The target is a Sigma-70 family RNA polymerase sigma factor from Myxococcia, perhaps only one domain of the full protein. Sigma factors guide bacterial RNA polymerase to the promoters where transcription begins. The binder is a minibinder of 64 residues folded into three helices. Every structure and every outcome here comes from computation, and nothing has been tested at the bench.

Target sequence: MAPGDDHFRWIGPLVHVHRPVLLRVAAREGLRPDEAFDCVQEALIGFVQRPDARTWTTRSDEVSRMLVALVRNRARNMRRLHHRSRPHTSEEAWLGALFDASPSVDELIERMEEHARLRACVDRLAEAQRHVVTLRMLEDLPGETVADELCTTPGNVAVLLHRAKVNLRACMTAG

Starting design: MSEEEREEVEFFLSFLKSLLRRGIIKDKREFERKFIIFWVEFSLDDPEEDEEAVDLFREYYSAL

Structure prediction before any mutation:
Amino acid sequence: MAPGDDHFRWIGPLVHVHRPVLLRVAAREGLRPDEAFDCVQEALIGFVQRPDARTWTTRSDEVSRMLVALVRNRARNMRRLHHRSRPHTSEEAWLGALFDASPSVDELIERMEEHARLRACVDRLAEAQRHVVTLRMLEDLPGETVADELCTTPGNVAVLLHRAKVNLRACMTAG
Amino acid sequence: MSEEEREEVEFFLSFLKSLLRRGIIKDKREFERKFIIFWVEFSLDDPEEDEEAVDLFREYYSAL
């Protein structure tokens, strides 16, 4: 039995694959861009909170259909908020069921594996590349400040950051 | 970055912020890991675009 599903990295692909379609669905339901943004955000949050969400990451078309339904339902509810008179009882029941999840052993294992893999790959970077990633992202320093600390230029910091990204991609996908 | 790429990065950062606020992801370190993995996996091929994505990350991260 192969570990064929990549569920310890599933949240990035979930957003990347489904965001464009879901935004179009929300816009077609009549939402303004800001409303569509919020609608799709909430639909994805609702999906992520499902206890079985991780098991669906390899069935993109089924996930897409479920997410489209969630977006349509939420969009219609959002448009009705200007009327206010009735709360959305089916939405409330739906949200309540989704919020009843606690972390599973599988979620804890996924977090541990994700953390260990990123750390191992960062540790394998050449020293300059590791320093740039650490200072730019982990210590939140601006590129000019990092260039000064490393006795180099902002342009070279950008090159090193890009090289680090390429090497991390290769390392992270080699497993 | 193109407007579409910036919008995707901002969308993902906003999504992670919402997950952190709701306790779905545990802490700022998990926020960072998930962004780095997303950035490594899906961002495009230009060093200046990488700097823009990291700058957006910094804005969100510092405000957490």

The site on the target is built mostly from helices. One stretch, from D5 to R19, offers greasy residues such as I11 and V15 beside the charged R9 and R19. A second, from F37 to Q49, adds F37, V40, L44 and I45. The rest of the surface, from L108 to M172, mixes greasy residues such as L118, M137 and L161 with basic ones: R119, R136, K165 and R169. The binder's helix 1 lies against the first two stretches, helix 2 runs across the middle, and helix 3 reaches the region around R136 and H162. Each step below changes the working design, which at first is the starting sequence.

Step 1 is E8D plus I24V. Predicted binding is greatly reduced, so the starting sequence remains the working design. E8, on helix 1, hydrogen-bonds to the target's H16 and lies against its R19. I24, in the loop after helix 1, rests on the target's Q49. Both mutations are mild: aspartate keeps the negative charge on a shorter side chain, and valine is a slightly smaller greasy residue. With them, the model finds no dependable placement for the binder, so there are no new contacts to compare. The shorter acid may reach H16 less well, but the pair can't be separated.

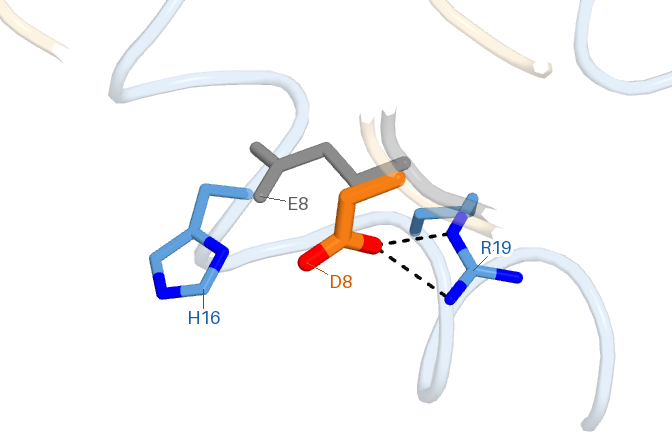
Close-up of E8D with the target's H16 and R19, showing the old side chain in gray, the new one in orange and the target's residues in blue. Dashes in these pictures mark polar contacts in a single prediction; the description keeps to bonds found in a majority of the models.

Step 2 pairs E8D with R33E. This version also scores far below the working design, which stays unchanged. R33, on helix 2, forms a salt bridge with the target's E114, hydrogen-bonds to its H115 and covers L118. Glutamate reverses the charge, so it would probably repel E114. Again the predicted placement is unreliable. E8D has now been present in two large drops, which is suggestive but doesn't isolate it.

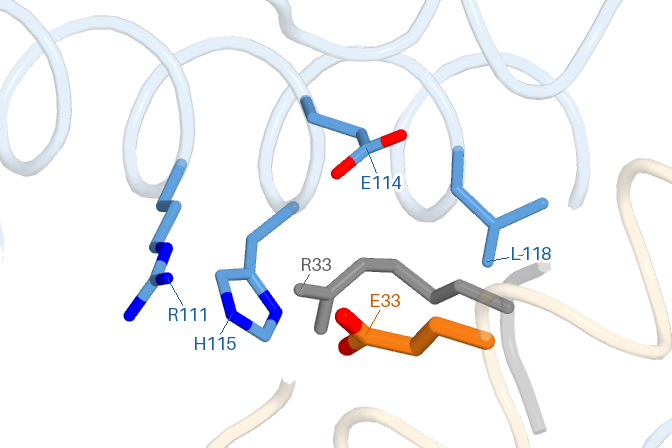
Close-up of R33E with the target's R111, E114, H115 and L118.

Step 3 brings K34G, I37M and D46E together, and the result is a poorer predicted binder. The working design is kept. K34, on helix 2, packs against the target's I11 and forms a salt bridge with E114; glycine has no side chain to do either, and only grazes F8. M37 still touches the target's R9 and M172 and adds F8, but leaves E114. D46, in the loop before helix 3, is marginal near H162, and so is E46. Farther along helix 2, F42 gives up the target's G12, P13 and H16, while its backbone gains a hydrogen bond to K165. The lost charge at position 34 is a likely part of the cost, though three changes share it.

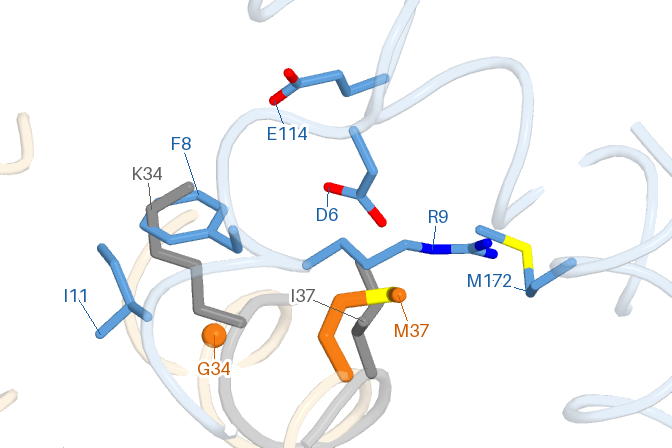
Close-up of I37M and K34G with the target's D6, F8, R9, I11, E114 and M172.

Step 4 combines I24E with W39Y. Predicted binding is greatly reduced, and the working design doesn't move. I24 is the loop residue resting on the target's Q49. W39, on helix 2, spreads over the target's M137, L161 and K165. Tyrosine is still aromatic but smaller and more polar, so it may cover that patch less well. The model can't place this variant with confidence, which leaves the two mutations' shares unknown.

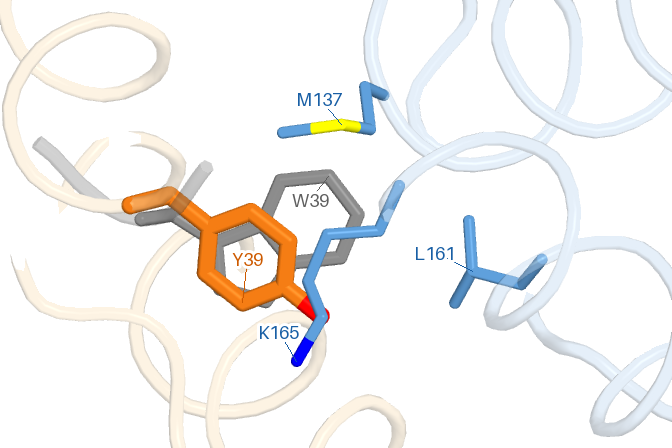
Close-up of W39Y, laid onto the earlier design's pose, with the target's M137, L161 and K165.

Step 5 is F11D plus D50R, and it scores far below the working design, which carries on as before. F11, on helix 1, sits among the target's V15, R19, F37, V40, Q41 and L44, and its backbone hydrogen-bonds to Q41. D50, on helix 3, hydrogen-bonds to the target's H162 and forms a salt bridge with K165. No trustworthy pose emerges. Both swaps look unfavorable on charge alone: an acid goes into a mostly greasy pocket, and an arginine faces a lysine.

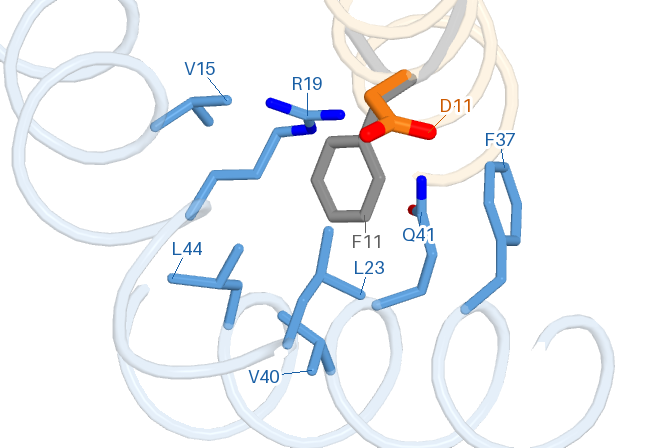
Close-up of F11D, laid onto the earlier design's pose, with the target's V15, R19, L23, F37, V40, Q41 and L44.

Step 6 makes three mutations, I37E, L44P and S62A. Predicted binding is improved, and all three enter the working design. On helix 2, I37 packs on the target's R9, E114 and M172; E37 lies on L118 instead. P44, in the loop between helices 2 and 3, keeps the backbone hydrogen bond to the target's K165 that L44 made. S62, near the end of helix 3, only brushes D140, and A62 has no lasting contact. Nearby, K34 trades its salt bridge with E114 for packing on F8, V40 reaches M172, and R33 lets go of H115 and L118. These gains and losses are mixed, and they don't explain the improvement.

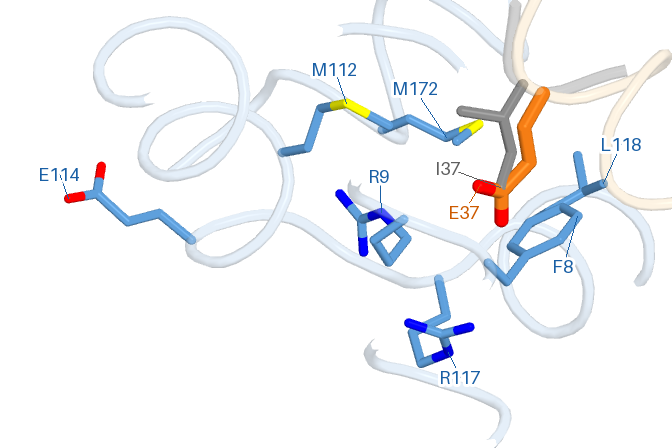
Close-up of I37E with the target's F8, R9, M112, E114, R117, L118 and M172.

Step 7 adds R33E and K34R. The result is a better predicted binder, and both mutations are carried forward. In the working design, R33 now only skims the target's L118, while K34 packs on F8 and I11. E33 packs on L118 and forms a salt bridge with the target's R119, although the like-charged D5 is close. R34's side chain hydrogen-bonds to the backbone of D5 and packs on F8 and R9, despite sharing a positive charge with R9. V40 loses M172. A plausible reason for the gain is that an acid at position 33 finds a basic partner. In step 2 the same mutation replaced an arginine that was still paired with E114, and it came with E8D.

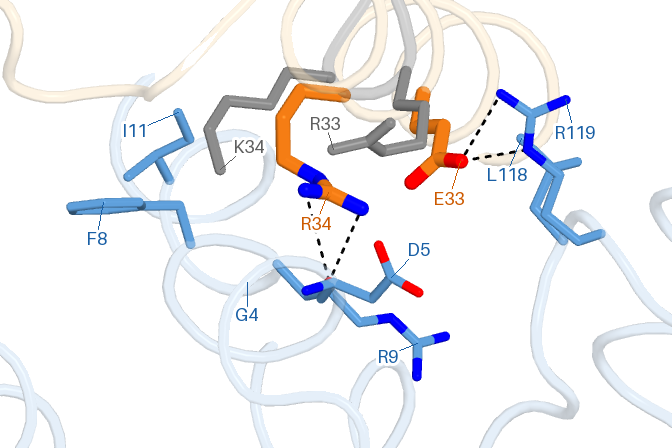
Close-up of K34R and R33E with the target's G4, D5, F8, R9, I11, L118 and R119.

Step 8 tests E4V, F11H and P47S. It is a much poorer predicted binder, so none of them is kept. E4, early in helix 1, makes slight contact with the target's R19, and V4 makes none that lasts. H11 gains a hydrogen bond to R19 and still touches F37 and V40, but V15, Q41 and L44 are lost, along with the backbone hydrogen bond to Q41. S47, at the start of helix 3, packs on H162 just as P47 did. S14 and S18 pick up hydrogen bonds to Q41, S14 leaves F37, and the backbone of S43 bonds to K165. Histidine is smaller and more polar than phenylalanine, which probably suits this greasy pocket less.

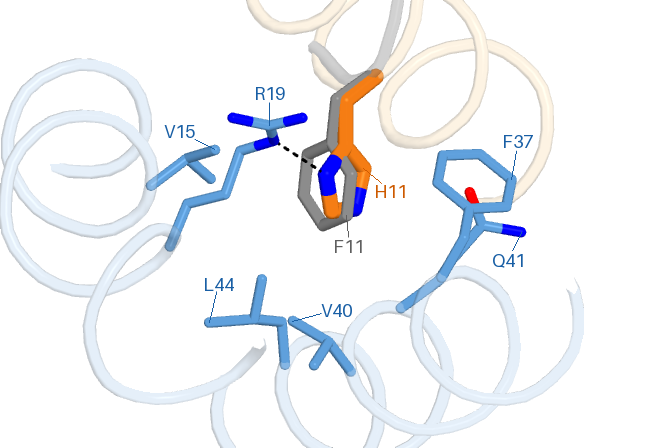
Close-up of F11H with the target's V15, R19, F37, V40, Q41 and L44.

Step 9 joins E7L, F15W and F42V. Predicted binding falls by a large margin, and the working design stands. E7, on helix 1, and its leucine replacement both just graze the target's R19. F15, also on helix 1, packs on the target's I11, V15, Q41, L44 and I45. W15 keeps all of these and adds V48, while its side chain hydrogen-bonds to the backbone of Q41 in place of the bond from F15's own backbone. V42, at the end of helix 2, holds H16 but loses P13. E8 packs on H16, S14 hydrogen-bonds to Q41 and E41 pairs with R9, yet R34 lets go of both D5 and R9. The tryptophan's extra contact doesn't rescue the design; its bulk may be a burden here.

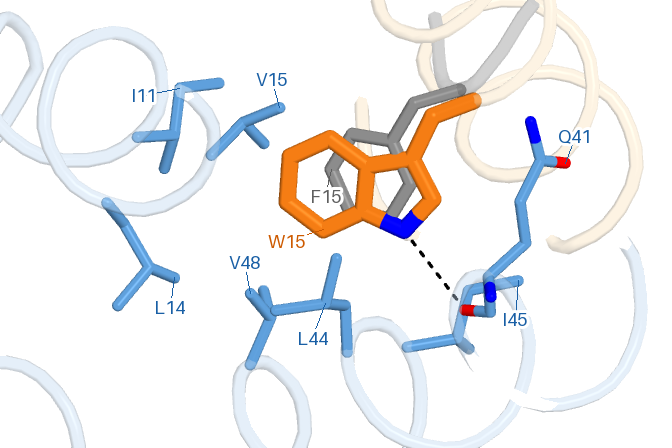
Close-up of F15W with the target's I11, L14, V15, Q41, L44, I45 and V48.

Step 10 is F12Q with V40W. The variant scores below the working design, which is retained. F12, on helix 1, packs on the target's I11, G12 and V15. Q12 keeps V15 and hydrogen-bonds to the backbone of G12, but leaves I11. V40, on helix 2, packs on the target's L168 and R169 and bonds to R169 through its backbone; W40 has no steady contact at all. The whole pose shifts. E33 loses R119, R34 loses D5 and F35 loses M137, against new packing by E8 on H16, F15 on V48 and L19 on I11. Tryptophan is probably too large for the space valine fills.

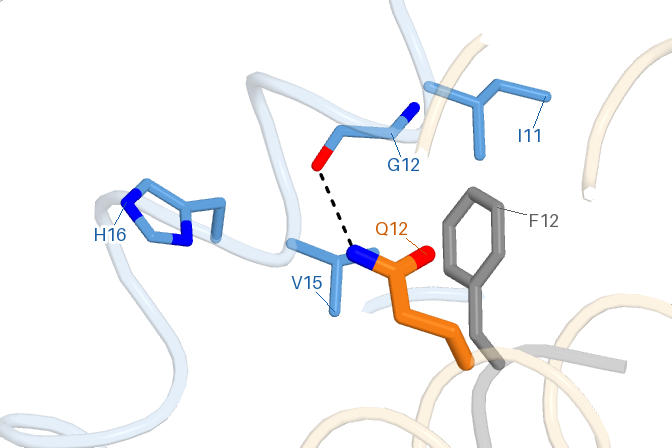
Close-up of F12Q with the target's I11, G12, V15 and H16.

Step 11 changes two neighbors on helix 1, F11N and F12L. The drop in predicted binding is large, and the working design is unchanged. F11 sits in the pocket around the target's F37 and L44, and F12 covers I11, G12 and V15. Asparagine is small and polar, a likely poor match for the pocket; leucine stays greasy but has no ring. The binder can't be positioned reliably, so how much each mutation contributes is open.

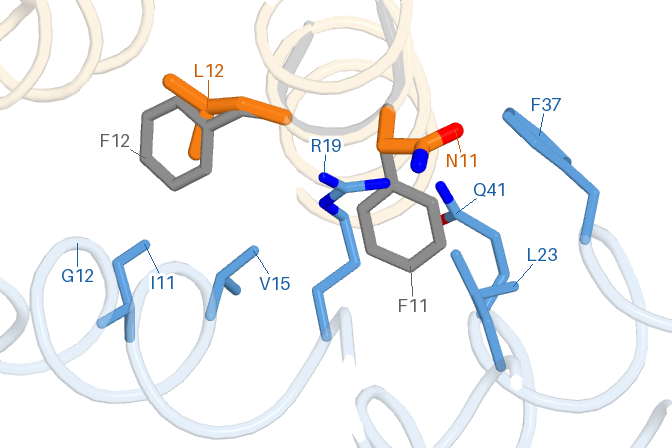
Close-up of F11N and F12L, laid onto the earlier design's pose, with the target's I11, G12, V15, R19, L23, F37 and Q41.

Step 12 puts E30D, E33S and E37L on helix 2. The outcome is a far poorer predicted binder, and the three are dropped. E30 only skirts the target's G4 and F8, whereas D30 packs on H115. S33 gives up the salt bridge with R119 and the packing on L118 for a hydrogen bond to H115. L37 loses E37's salt bridge with R9 and its contact with L118, though it packs on R9 and M172. E8 gains H16 and F15 gains V48, but R34 leaves D5 and ends up near the like-charged R111, while I24 and I25 come off F8. Losing two acids that pair with arginines is a reasonable suspect.

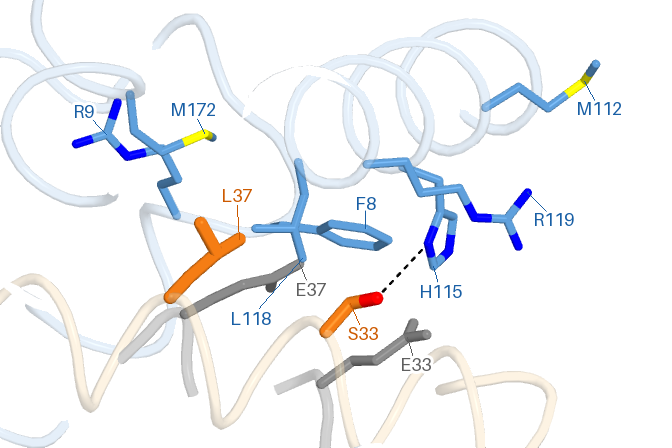
Close-up of E37L and E33S with the target's F8, R9, M112, H115, L118, R119 and M172.

Step 13 combines E4R, I25N and V40M, and it scores far below the working design, which remains in place. E4 makes minor contact with the target's R19, I25 in the loop after helix 1 packs on F8, and V40 packs on L168 and R169. The pose is too uncertain to read. An arginine near R19 would likely be repelled, but nothing separates that effect from the other two mutations.

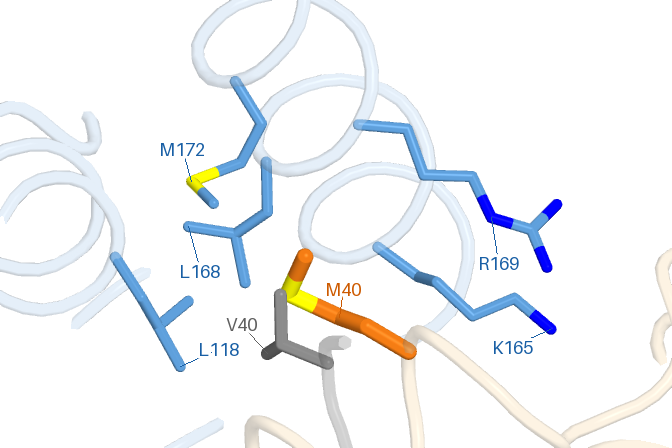
Close-up of V40M with the target's L118, K165, L168, R169 and M172.

Step 14 tries E4K and F11L. Predicted binding is again greatly reduced, with no change to the working design. Lysine brings a positive charge toward the target's R19. Leucine keeps position 11 greasy, but it is smaller than phenylalanine and not aromatic, so it may fill the pocket around V15, F37, V40 and L44 less fully. With no dependable pose, this too is a joint result.

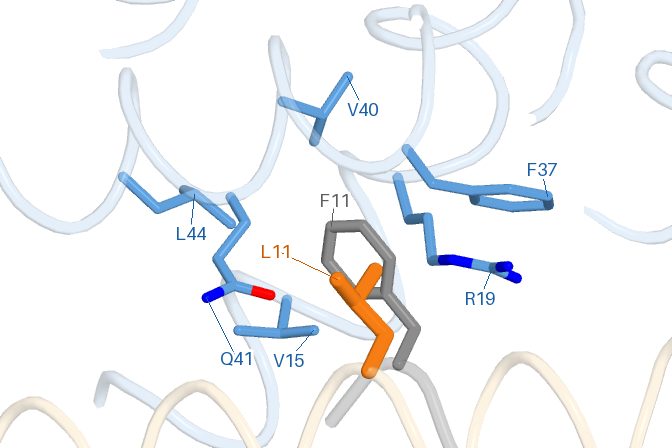
Close-up of F11L with the target's V15, R19, F37, V40, Q41 and L44.

Step 15 is E33D plus E41L, both on helix 2. Predicted binding is essentially unchanged, so the working design keeps its glutamates. D33 pairs with the target's R130 rather than R119 and loses L118. E41 rests on M112, while L41 packs on P13, V122 and L168. I36 moves from L118 to V133 and T134, F42 gains L118, E37 loses it, and W39 leaves L161. The new greasy contacts may simply be offset by the lost ones.

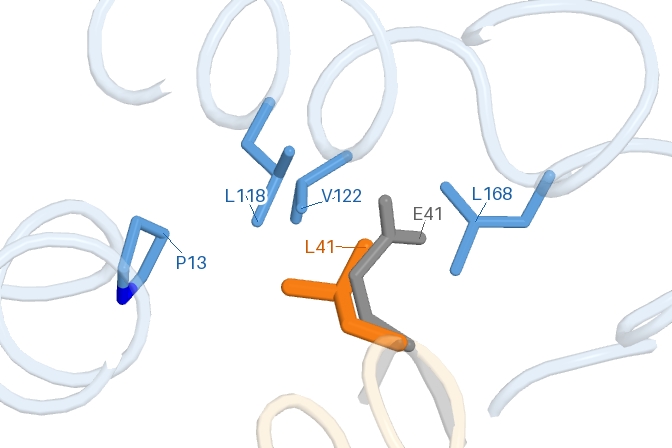
Close-up of E41L, with the old binder laid onto the new pose, and the target's P13, L118, V122 and L168.

Step 16 takes E37I with F42H. It is a much poorer predicted binder, and the working design continues. I37 packs on the target's F8 and R9 but can't form E37's salt bridge with R9, and it loses L118. H42 keeps P13 and H16 and even adds G12. R34 shifts its hydrogen bond from the backbone of D5 to that of H7, and I24 and I25 lose F8. The missing charge opposite R9 is a likely factor, though F42H shares the result.

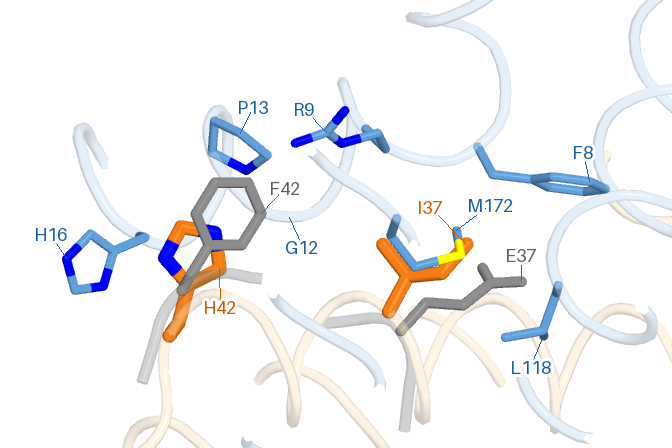
Close-up of E37I and F42H with the target's F8, R9, G12, P13, H16, L118 and M172.

Step 17 mutates R34H and P44Y. Predicted binding is reduced, and neither is adopted. H34 hydrogen-bonds to the backbone of the target's F8 and packs on F8, but loses D5 and R9. Y44 still makes the backbone hydrogen bond to K165. L19 gains I11, while I36 loses L138, E37 loses its salt bridge with R9 and E41 loses M112. Histidine is shorter than arginine, which may be why it reaches less of the target.

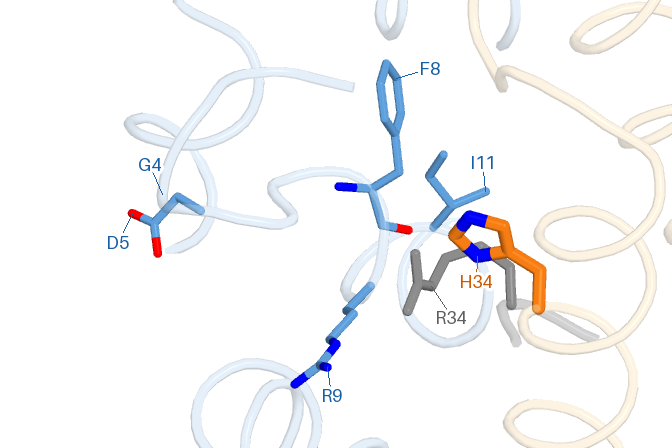
Close-up of R34H with the target's G4, D5, F8, R9 and I11.

Step 18 is F15L with E33D. Predicted binding is improved, and both mutations join the working design. L15 lets go of the target's I11 and V15 but keeps L44, I45 and the backbone hydrogen bond to Q41. One turn along, L19 now packs on I45 and V48, perhaps because the smaller leucine leaves it more room. D33 keeps its salt bridge with R119 and its packing on L118. D45, in the second loop, gains a salt bridge with K165, and E37 loses L118. E33D made no difference beside E41L in step 15, which hints that F15L matters here, but no variant tests it alone.

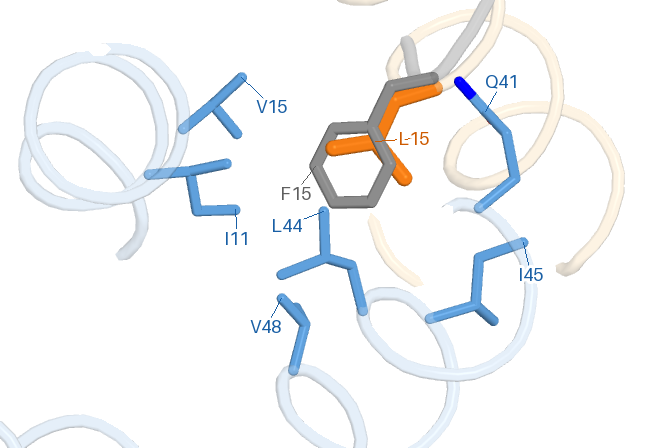
Close-up of F15L with the target's I11, V15, Q41, L44, I45 and V48.

This last version is the best of the run, and it scores far above the starting design. It carries F15L, R33D, K34R, I37E, L44P and S62A.

Final design: MSEEEREEVEFFLSLLKSLLRRGIIKDKREFEDRFIEFWVEFSPDDPEEDEEAVDLFREYYAAL

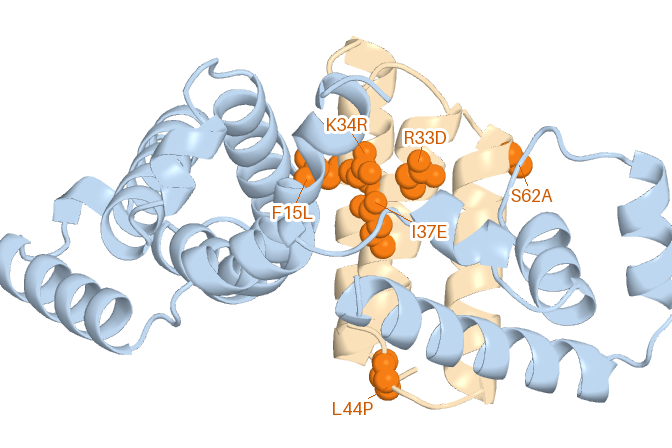
The whole final complex, with the target in pale blue, the binder in pale orange and the side chains that differ from the start as orange spheres.

What does this target want from a binder? On helix 1, the predictions favor phenylalanine at position 11, in the pocket lined by V15, F37, V40 and L44. Aspartate, histidine, asparagine and leucine all came with large drops there, though always alongside another mutation. Position 12 also seems to want a greasy aromatic over I11 and V15. Position 15 accepts leucine, while tryptophan appeared only in a poorer design. E8 is best left as glutamate beside H16 and R19.

On helix 2, the predictions favor acids facing the target's arginines: glutamate at 37 for R9, and aspartate or glutamate at 33 for R119. Neutral replacements at these two positions appeared only in designs that scored lower. A long, basic arginine suits position 34, where it reaches D5, F8 and R9. Valine fits position 40, tryptophan 39 and phenylalanine 42, and the larger or more polar stand-ins tried there all came with losses.

Helix 3 was tested less. Its acids D50, E51 and D55 face H162, K165 and R136, and the one charge reversal, D50R, came in a design that fell sharply. In the loops, greasy residues at 24 and 25 and proline at 44 are the safer choices. Things to avoid are polar or charged side chains in the greasy pocket of helix 1, extra bulk at position 40, and basic residues pointed at the target's arginines and lysines without a compensating contact. Because nearly every lesson comes from combined mutations, each is a lead to test one change at a time.